# Tuning a minibinder against a Luteibacter DUF4189 protein

The starting design is a helical minibinder of 86 residues that lays its first helix across strands and loops of its target, a DUF4189 domain-containing protein from Luteibacter.

Starting design: DQDDENSPGAKLRAAPFLAYLMKKGVPYDEQVEALAKGDLKDAKKLLRDILKNYKISGAARKRIKSLLKSERKLKAFMKHVRAIAQ

Target: MLASIGIAALITASCAWAQCATGVNTGGGNCVPPDASGMPGYQPAQGNVPPTPAPVWRDTWGAIVIDSATGGAGTVTDRDTKSDAIRDATRDCESHGATGCKVEMTYYNQCAAVAWGVGGHGIARGPDKAKAEDDAMLSCNESASQCKVVYSGCSLARRVQ

This is the structural model for those sequences.
């Protein structure tokens, strides 16, 4: 009975929990695994039964670097640390001749997007590219006209166990 | 250089540069006319005019000179400007 319910309903319920690829969005755009301590899915070890090994997740980081003084940019995804993402995105920006590259955004275990228009730009994070793009467009349209998405990328948690 | 021109960051590199040029006084409509709607001759003419008549940073000057020296790079840049301007 229960297995049949997992059903097709689970396919449609993808919208219910899908703010993050691996877990729960705690606000601010950061994600926590759904089985982490303090979450509804948390299961502490039980009595004398050896615990089943929990899945092991590693964070991945992305960065977006922009040089608004000379018009450069750099991006990376899937870096192990925030520092690696910043370093590599800055190097990407500088590899195209820019000399004033500055971090515009870092993100982890989610997607990010940039929209650009006449008079401004918008940037956002989200659980997938579509949401990040929509929110970047909303942000861009608050200050600019003729906004278009010019970048989106994802750095999703990687299952290592 | 098709891999670099097709990278996720290539369009992003175009947008802030157009914004920079607009801040330096190059009207957005003139940029679109030459870089999105024009051909290589139109694009080169705008870029040479910018070098001659506008005060822009050394990095921006180097970037424009690089575009003027490589039709492949300029065509790729114009492709991204078209995508932004449509």
């Amino acid at each position: 009975m229960l297995a049949s319910i997992g059903i097709a309903a689970l396919i449609t319920a993808s919208c219910a929990w899908a703010q993050c690829a691996t877990g729960v969005n705690t606000g601010g755009g950061n994600c926590v695994p759904p089985d982490a301590s303090g979450m509804p899915g948390y299961q502490p070890a039980q009595g004398n039964v050896p615990p089943t090994p929990a899945p092991v997740w590693r964070d991945t980081w992305g960065a977006i670097v922009i040089d608004s003084a000379t018009g450069g940019a750099g991006t990376v995804t899937d870096r192990d640390t925030k520092s690696d993402a910043i370093r590599d995105a800055t190097r990407d920006c500088e590899s195209h001749g820019a000399t004033g590259c500055k971090v515009e955004m870092t993100y982890y275990n989610q997607c990010a997007a940039v929209a650009w228009g006449v008079g401004g730009h918008g940037i956002a994070r989200g659980p997938d590219k579509a949401k990040a793009e929509d929110d970047a467009m909303l942000s861009c349209n608050e200050s600019a006209s003729q906004c278009k998405v010019v970048y989106s990328g994802c750095s999703l948690a990687r299952r290592v166990q | 250089d098709q891999d670099d021109e097709n990278s996720p960051g290539a369009k992003l590199r175009a947008a802030p540069f157009l914004a920079y040029l607009m801040k330096k006084g190059v009207p957005y409509d003139e940029q679109v006319e030459a870089l999105a709607k024009g051909d290589l001759k139109d694009a080169k003419k705008l870029l040479r005019d910018i070098l001659k008549n506008y005060k822009i940073s050394g990095a921006a000057r180097k970037r424009i000179k690089s575009l003027l020296k490589s039709e492949r790079k300029l065509k790729a840049f114009m492709k991204h400007v078209r995508a932004i301007a449509q």

On helix 1, the binder's Leu12 sits among target Ala73, Val114, Trp116, Val150 and Tyr151. Binder Arg13 reaches target His96, while binder Pro16 rests against target Gly71 and Trp116. Helices 2, 4 and 5 add contacts around this stretch. All structures and binding outcomes here are computational estimates, and none has been measured.

## 1. Y20T

What happens when Y20T puts a small polar side chain in place of an aromatic ring on helix 1? Predicted binding stays about the same, and the starting design is kept. Tyr20 lies against the target's Ala69 and Thr70, whereas Thr20 only grazes Ser68. Other contacts come and go, and a new salt bridge from binder Arg13 to target Asp92 may help offset the losses.

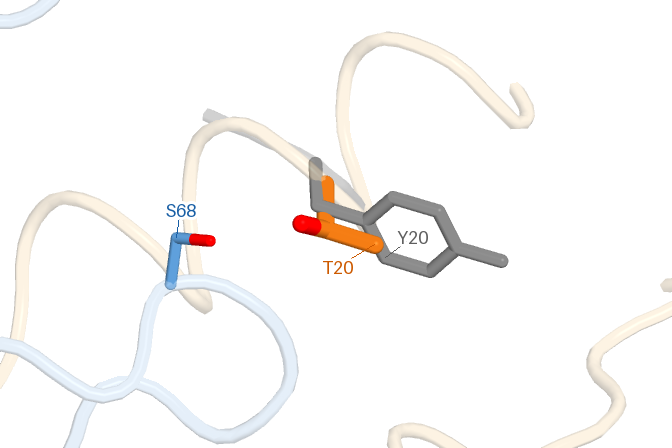
Y20T is shown near target Ser68, with the old binder laid onto the new pose, the old side chain gray, the new one orange and the target blue. Only one of the repeated predictions is pictured each time, with dashes for its possible hydrogen bonds; the text follows the consensus of the predictions, so the two can differ.

## 2. A59D

How does helix 4 take a negative charge through A59D? The mutation is predicted to weaken binding, so Ala59 stays. Asp59 keeps the contact with target Thr70 and adds a hydrogen bond to Thr99, but it lies near the target's negatively charged Asp67. Binder Arg13, Ala15 and Phe17 also lose some packing, so the cost could come from repulsion, altered seating of helix 1, or both.

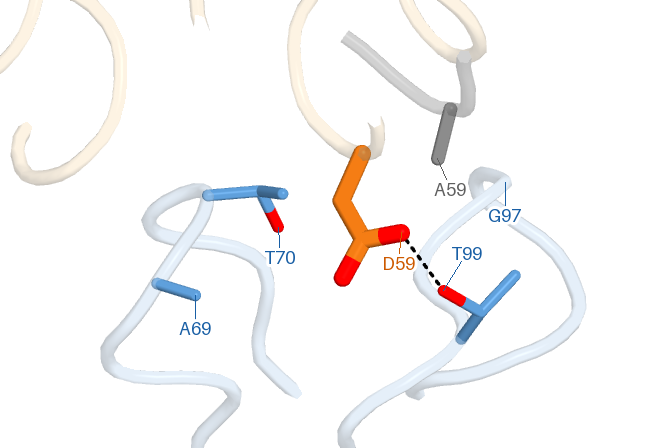
A59D is shown with target Ala69, Thr70, Gly97 and Thr99.

## 3. Q2N

Does shortening a side chain in the N-terminal loop with Q2N matter? The variant is predicted to bind more tightly and becomes the best design so far. Neither Gln2 nor Asn2 makes lasting contact with the target, so local contacts do not explain the gain. The effect may be indirect: binder Ala15 now meets target Val150 and binder Pro16 meets target Gly72, although binder Phe17 leaves target Gly71.

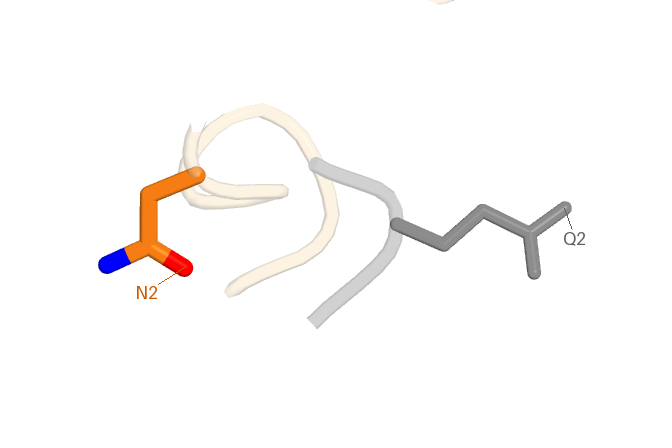
Q2N is shown with the old binder laid onto the new pose and no target residue close enough to draw.

## 4. L12F

With Asn2 carried forward, what does an aromatic ring from L12F do on helix 1? It is predicted to weaken binding greatly and is dropped. Leu12 nestles against target Ala73, Val114 and Tyr151, and its backbone forms a hydrogen bond with that of Val150. Phe12 also reaches target Ile64, Ile66 and Trp116, but the backbone bond disappears. The ring may displace the main chain, so touching more residues need not mean a better fit.

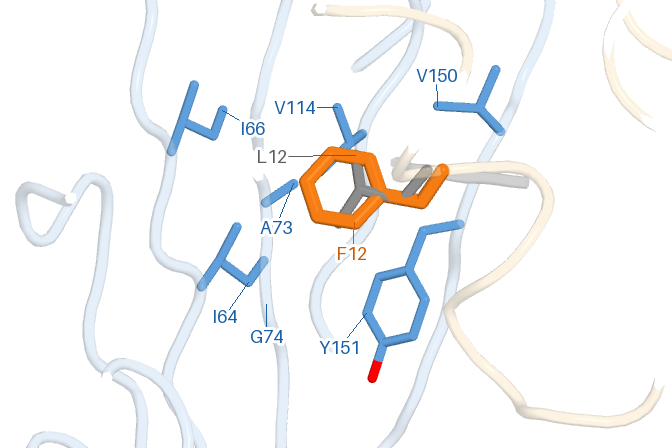
L12F is shown among target Ile64, Ile66, Ala73, Val114, Val150 and Tyr151.

## 5. L12M

What about a flexible hydrophobic chain at the same position, from L12M? This is computed to be strongly unfavorable, and Leu12 remains. Met12 preserves leucine's packing partners and the backbone bond to target Val150, and even adds Ile66, so the contacts leave the loss unexplained. Perhaps branched leucine fills this patch more snugly, with less flexibility to give up.

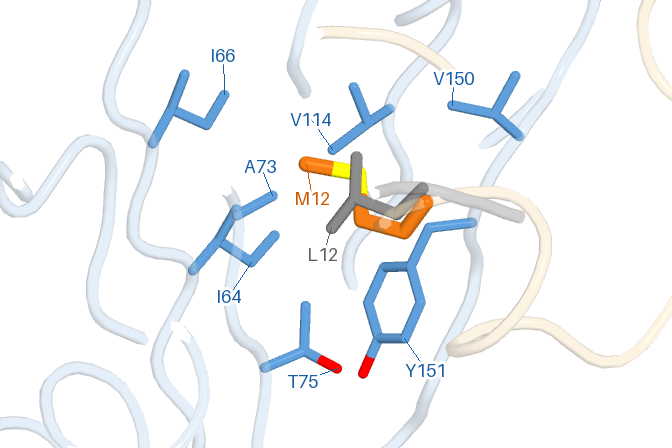
L12M is shown among target Ile66, Ala73, Val114, Val150 and Tyr151.

## 6. R13I

How does the binder fare when R13I makes the next helix position hydrophobic? It is predicted to bind much more weakly, and the mutation is set aside. Arg13 lies against target Ala73 and His96 and forms a hydrogen bond with the histidine. Ile13 still touches His96 but loses both that bond and Ala73, suggesting that length and a polar tip matter here.

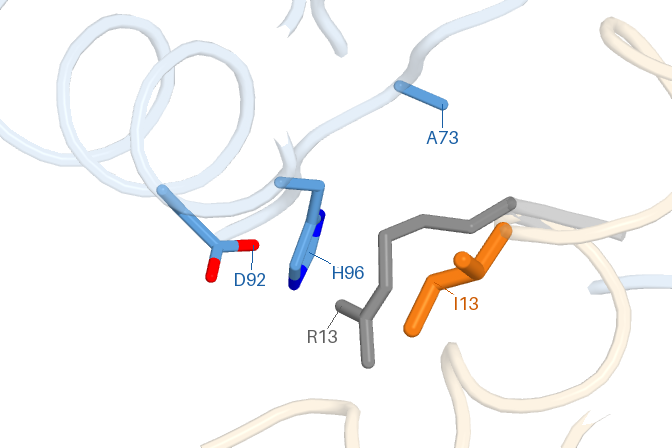
R13I is shown with target Ala73, Asp92 and His96.

## 7. A15M

What follows when A15M lengthens a small side chain on helix 1? The mutation is expected to hurt, so Ala15 is retained. Alanine touches target Trp116 and Val150, while methionine keeps only Trp116, and binder Tyr20 loses its contact with target Gly71. A small residue probably lets the helix sit closer to the strands.

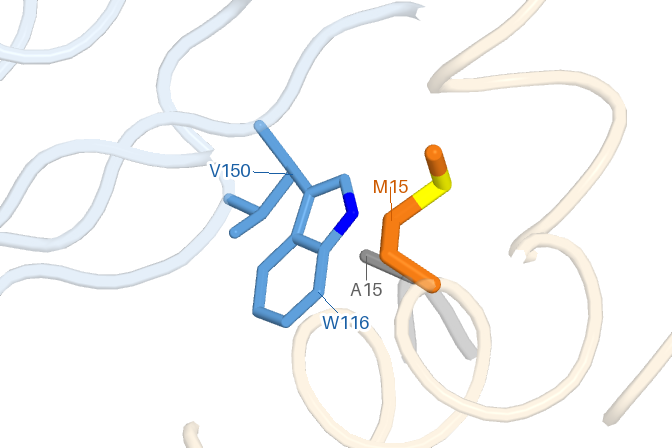
A15M is shown beside target Trp116 and Val150.

## 8. R13V

How does a compact, branched side chain do at position 13, through R13V? It is predicted to weaken binding sharply, and Arg13 stays. Like isoleucine, valine touches target His96 but cannot donate a side-chain hydrogen bond and no longer meets Ala73. Both mutations also remove a positive charge and bring in beta branching, which helices tend to disfavor, so several costs may combine.

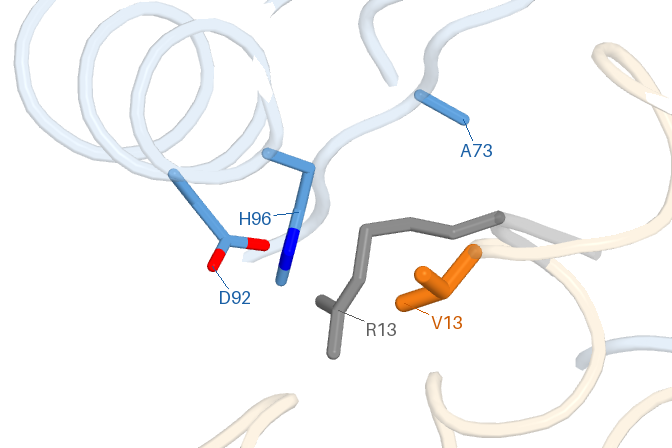
R13V is shown with target Ala73, Asp92 and His96.

## 9. Q86E

Does an acidic last residue, from Q86E, change anything? Binding is computed to be essentially unchanged, and the mutation is not kept. Gln86 only brushes target Lys148, whereas Glu86 forms a hydrogen bond to it through the binder's backbone. No salt bridge appears, which may be why the opposite charges bring no clear benefit.

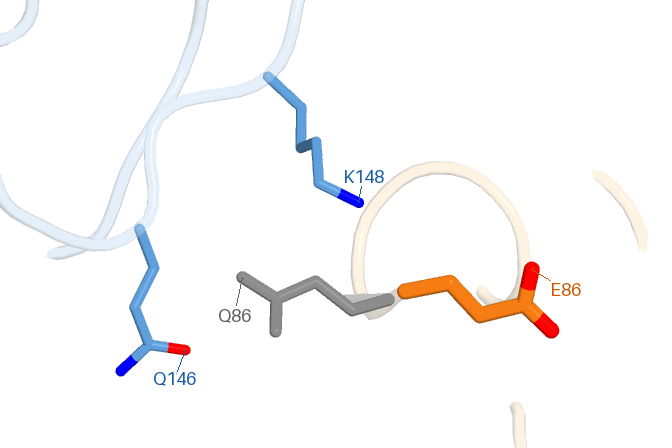
Q86E is shown near target Gln146 and Lys148.

## 10. P16V

What comes of replacing the proline within helix 1 by P16V? The mutation is predicted to strengthen binding and joins Q2N in the best design so far. Pro16 contacts target Gly71, Gly72 and Trp116, and Val16 trades Gly72 for the hydrophobic side chain of Ile66. Valine also supplies the backbone amide hydrogen that proline lacks, which may steady the helix. These gains apparently outweigh a lost hydrogen bond between binder Arg63 and the backbone of target Gly71.

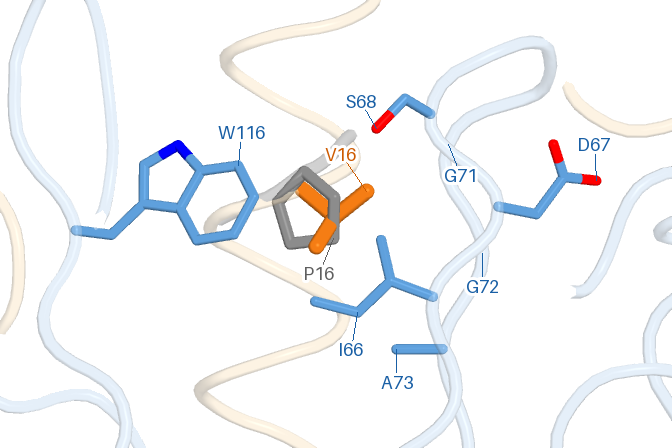
P16V is shown with target Ile66, Gly71, Gly72, Ala73 and Trp116.

## 11. R13K

On the Q2N/P16V design, what does exchanging one positive residue for another with R13K do? The variant is predicted to bind about equally well, so Arg13 is kept. In this design, arginine lies against target Ala73 and His96 and forms a salt bridge with Asp92. Lysine gives up His96 but retains the other contacts and adds a hydrogen bond to the Ala73 backbone. Set beside isoleucine and valine, this suggests that a long, positively charged chain is what counts.

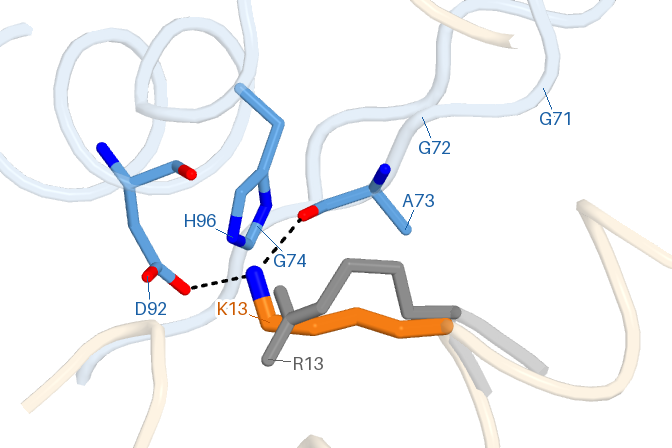
R13K is shown with target Ala73, Asp92, His96 and nearby glycines.

## 12. L12G

What if L12G removes the side chain at position 12 altogether? This is expected to hurt severely and is discarded. Leu12 engages target Ala73, Val114, Trp116, Val150 and Tyr151, but the glycine variant cannot be placed reliably on the target, so its contacts are unknown. Glycine probably leaves the hydrophobic patch uncovered and may loosen the helix too.

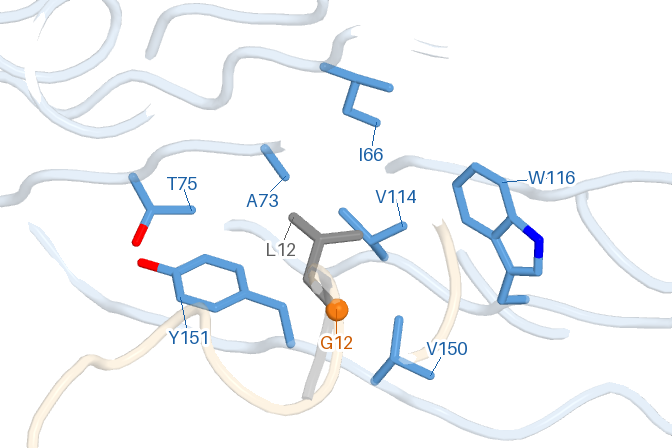
L12G is laid onto the earlier design's pose, among target Ala73, Val114, Trp116, Val150 and Tyr151.

## 13. M22F

How does an aromatic ring farther along helix 1, from M22F, affect the design? The mutation is computed to be roughly neutral, and Met22 stays. Methionine only skims target Val118, and phenylalanine finds no consistent partner. The position seems too peripheral for this exchange to matter.

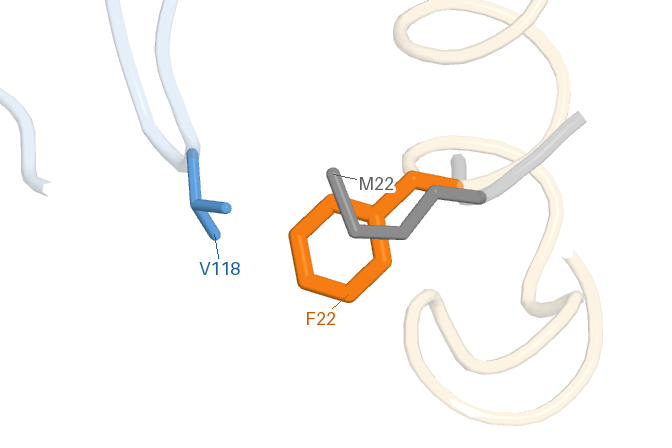
M22F is shown near target Val118.

## 14. A59N

What does a neutral amide on helix 4 bring, through A59N? Predicted binding hardly moves, and the best design so far stands. Ala59 now rests against target Gly97, and Asn59 adds Ala98 and a hydrogen bond to the Thr70 backbone. A new hydrogen bond at the rim may do little more than replace one made with water.

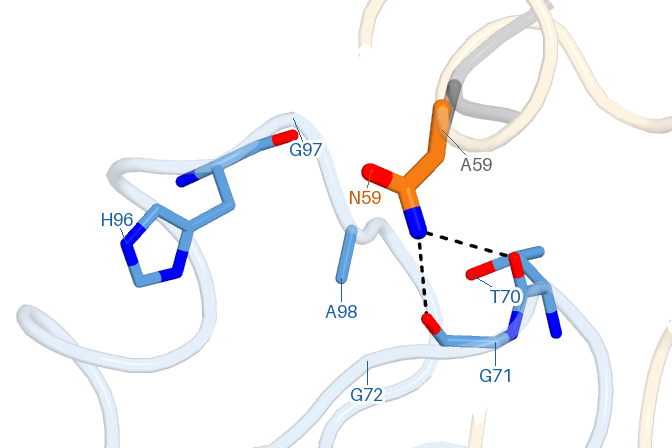
A59N is shown with target Thr70, His96, Gly97 and Ala98.

## 15. A59D

How does A59D fare now that Q2N/P16V is in place? This time binding is predicted to stay about level, and Ala59 is again retained. Beyond alanine's contact with target Gly97, Asp59 meets Thr70, Ala98 and Thr99 and hydrogen-bonds to Thr99, though it remains near Asp67. The added contacts may balance the repulsion, and the helix 1 packing lost in the earlier attempt is not lost here. A mutation's effect can thus depend on the design that receives it.

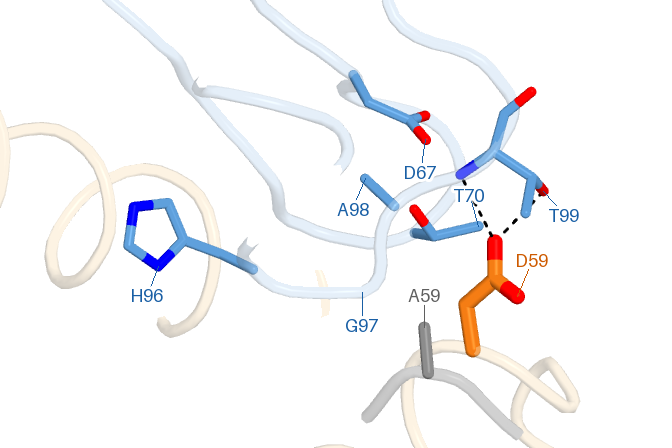
A59D is shown with target Asp67, Thr70, Gly97, Ala98 and Thr99.

## The final design and what the target favors

The best design overall carries Q2N/P16V and is predicted to bind much more tightly than the start, with a confidently modelled interface.

Final design: DNDDENSPGAKLRAAVFLAYLMKKGVPYDEQVEALAKGDLKDAKKLLRDILKNYKISGAARKRIKSLLKSERKLKAFMKHVRAIAQ

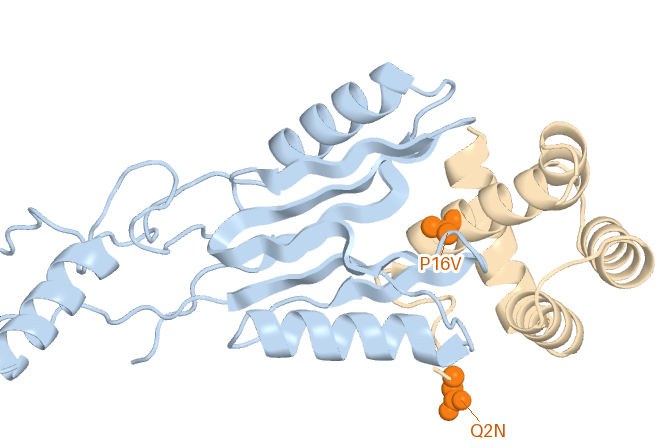
The whole final complex is shown with the target pale blue, the binder pale orange and the Q2N/P16V side chains as orange spheres.

The predictions favor an interface carried by binder helix 1. Position 12 prefers leucine, set against target Ala73, Val114, Trp116, Val150 and Tyr151, with its backbone bonded to Val150. Position 13 suits a long, positive side chain, arginine or lysine, that reaches target Ala73 and Asp92. Small alanine is favored at 15, and valine beats proline at 16, where it meets target Ile66 and Trp116. Asparagine is preferred to glutamine at 2, for reasons that remain unclear.

The same predictions argue against phenylalanine, methionine or glycine at binder position 12, branched hydrophobic residues at 13, and methionine at 15. The mutations tried at 20, 22, 59 and 86 offer no computed gain, and aspartate at 59, near target Asp67, is neutral at best.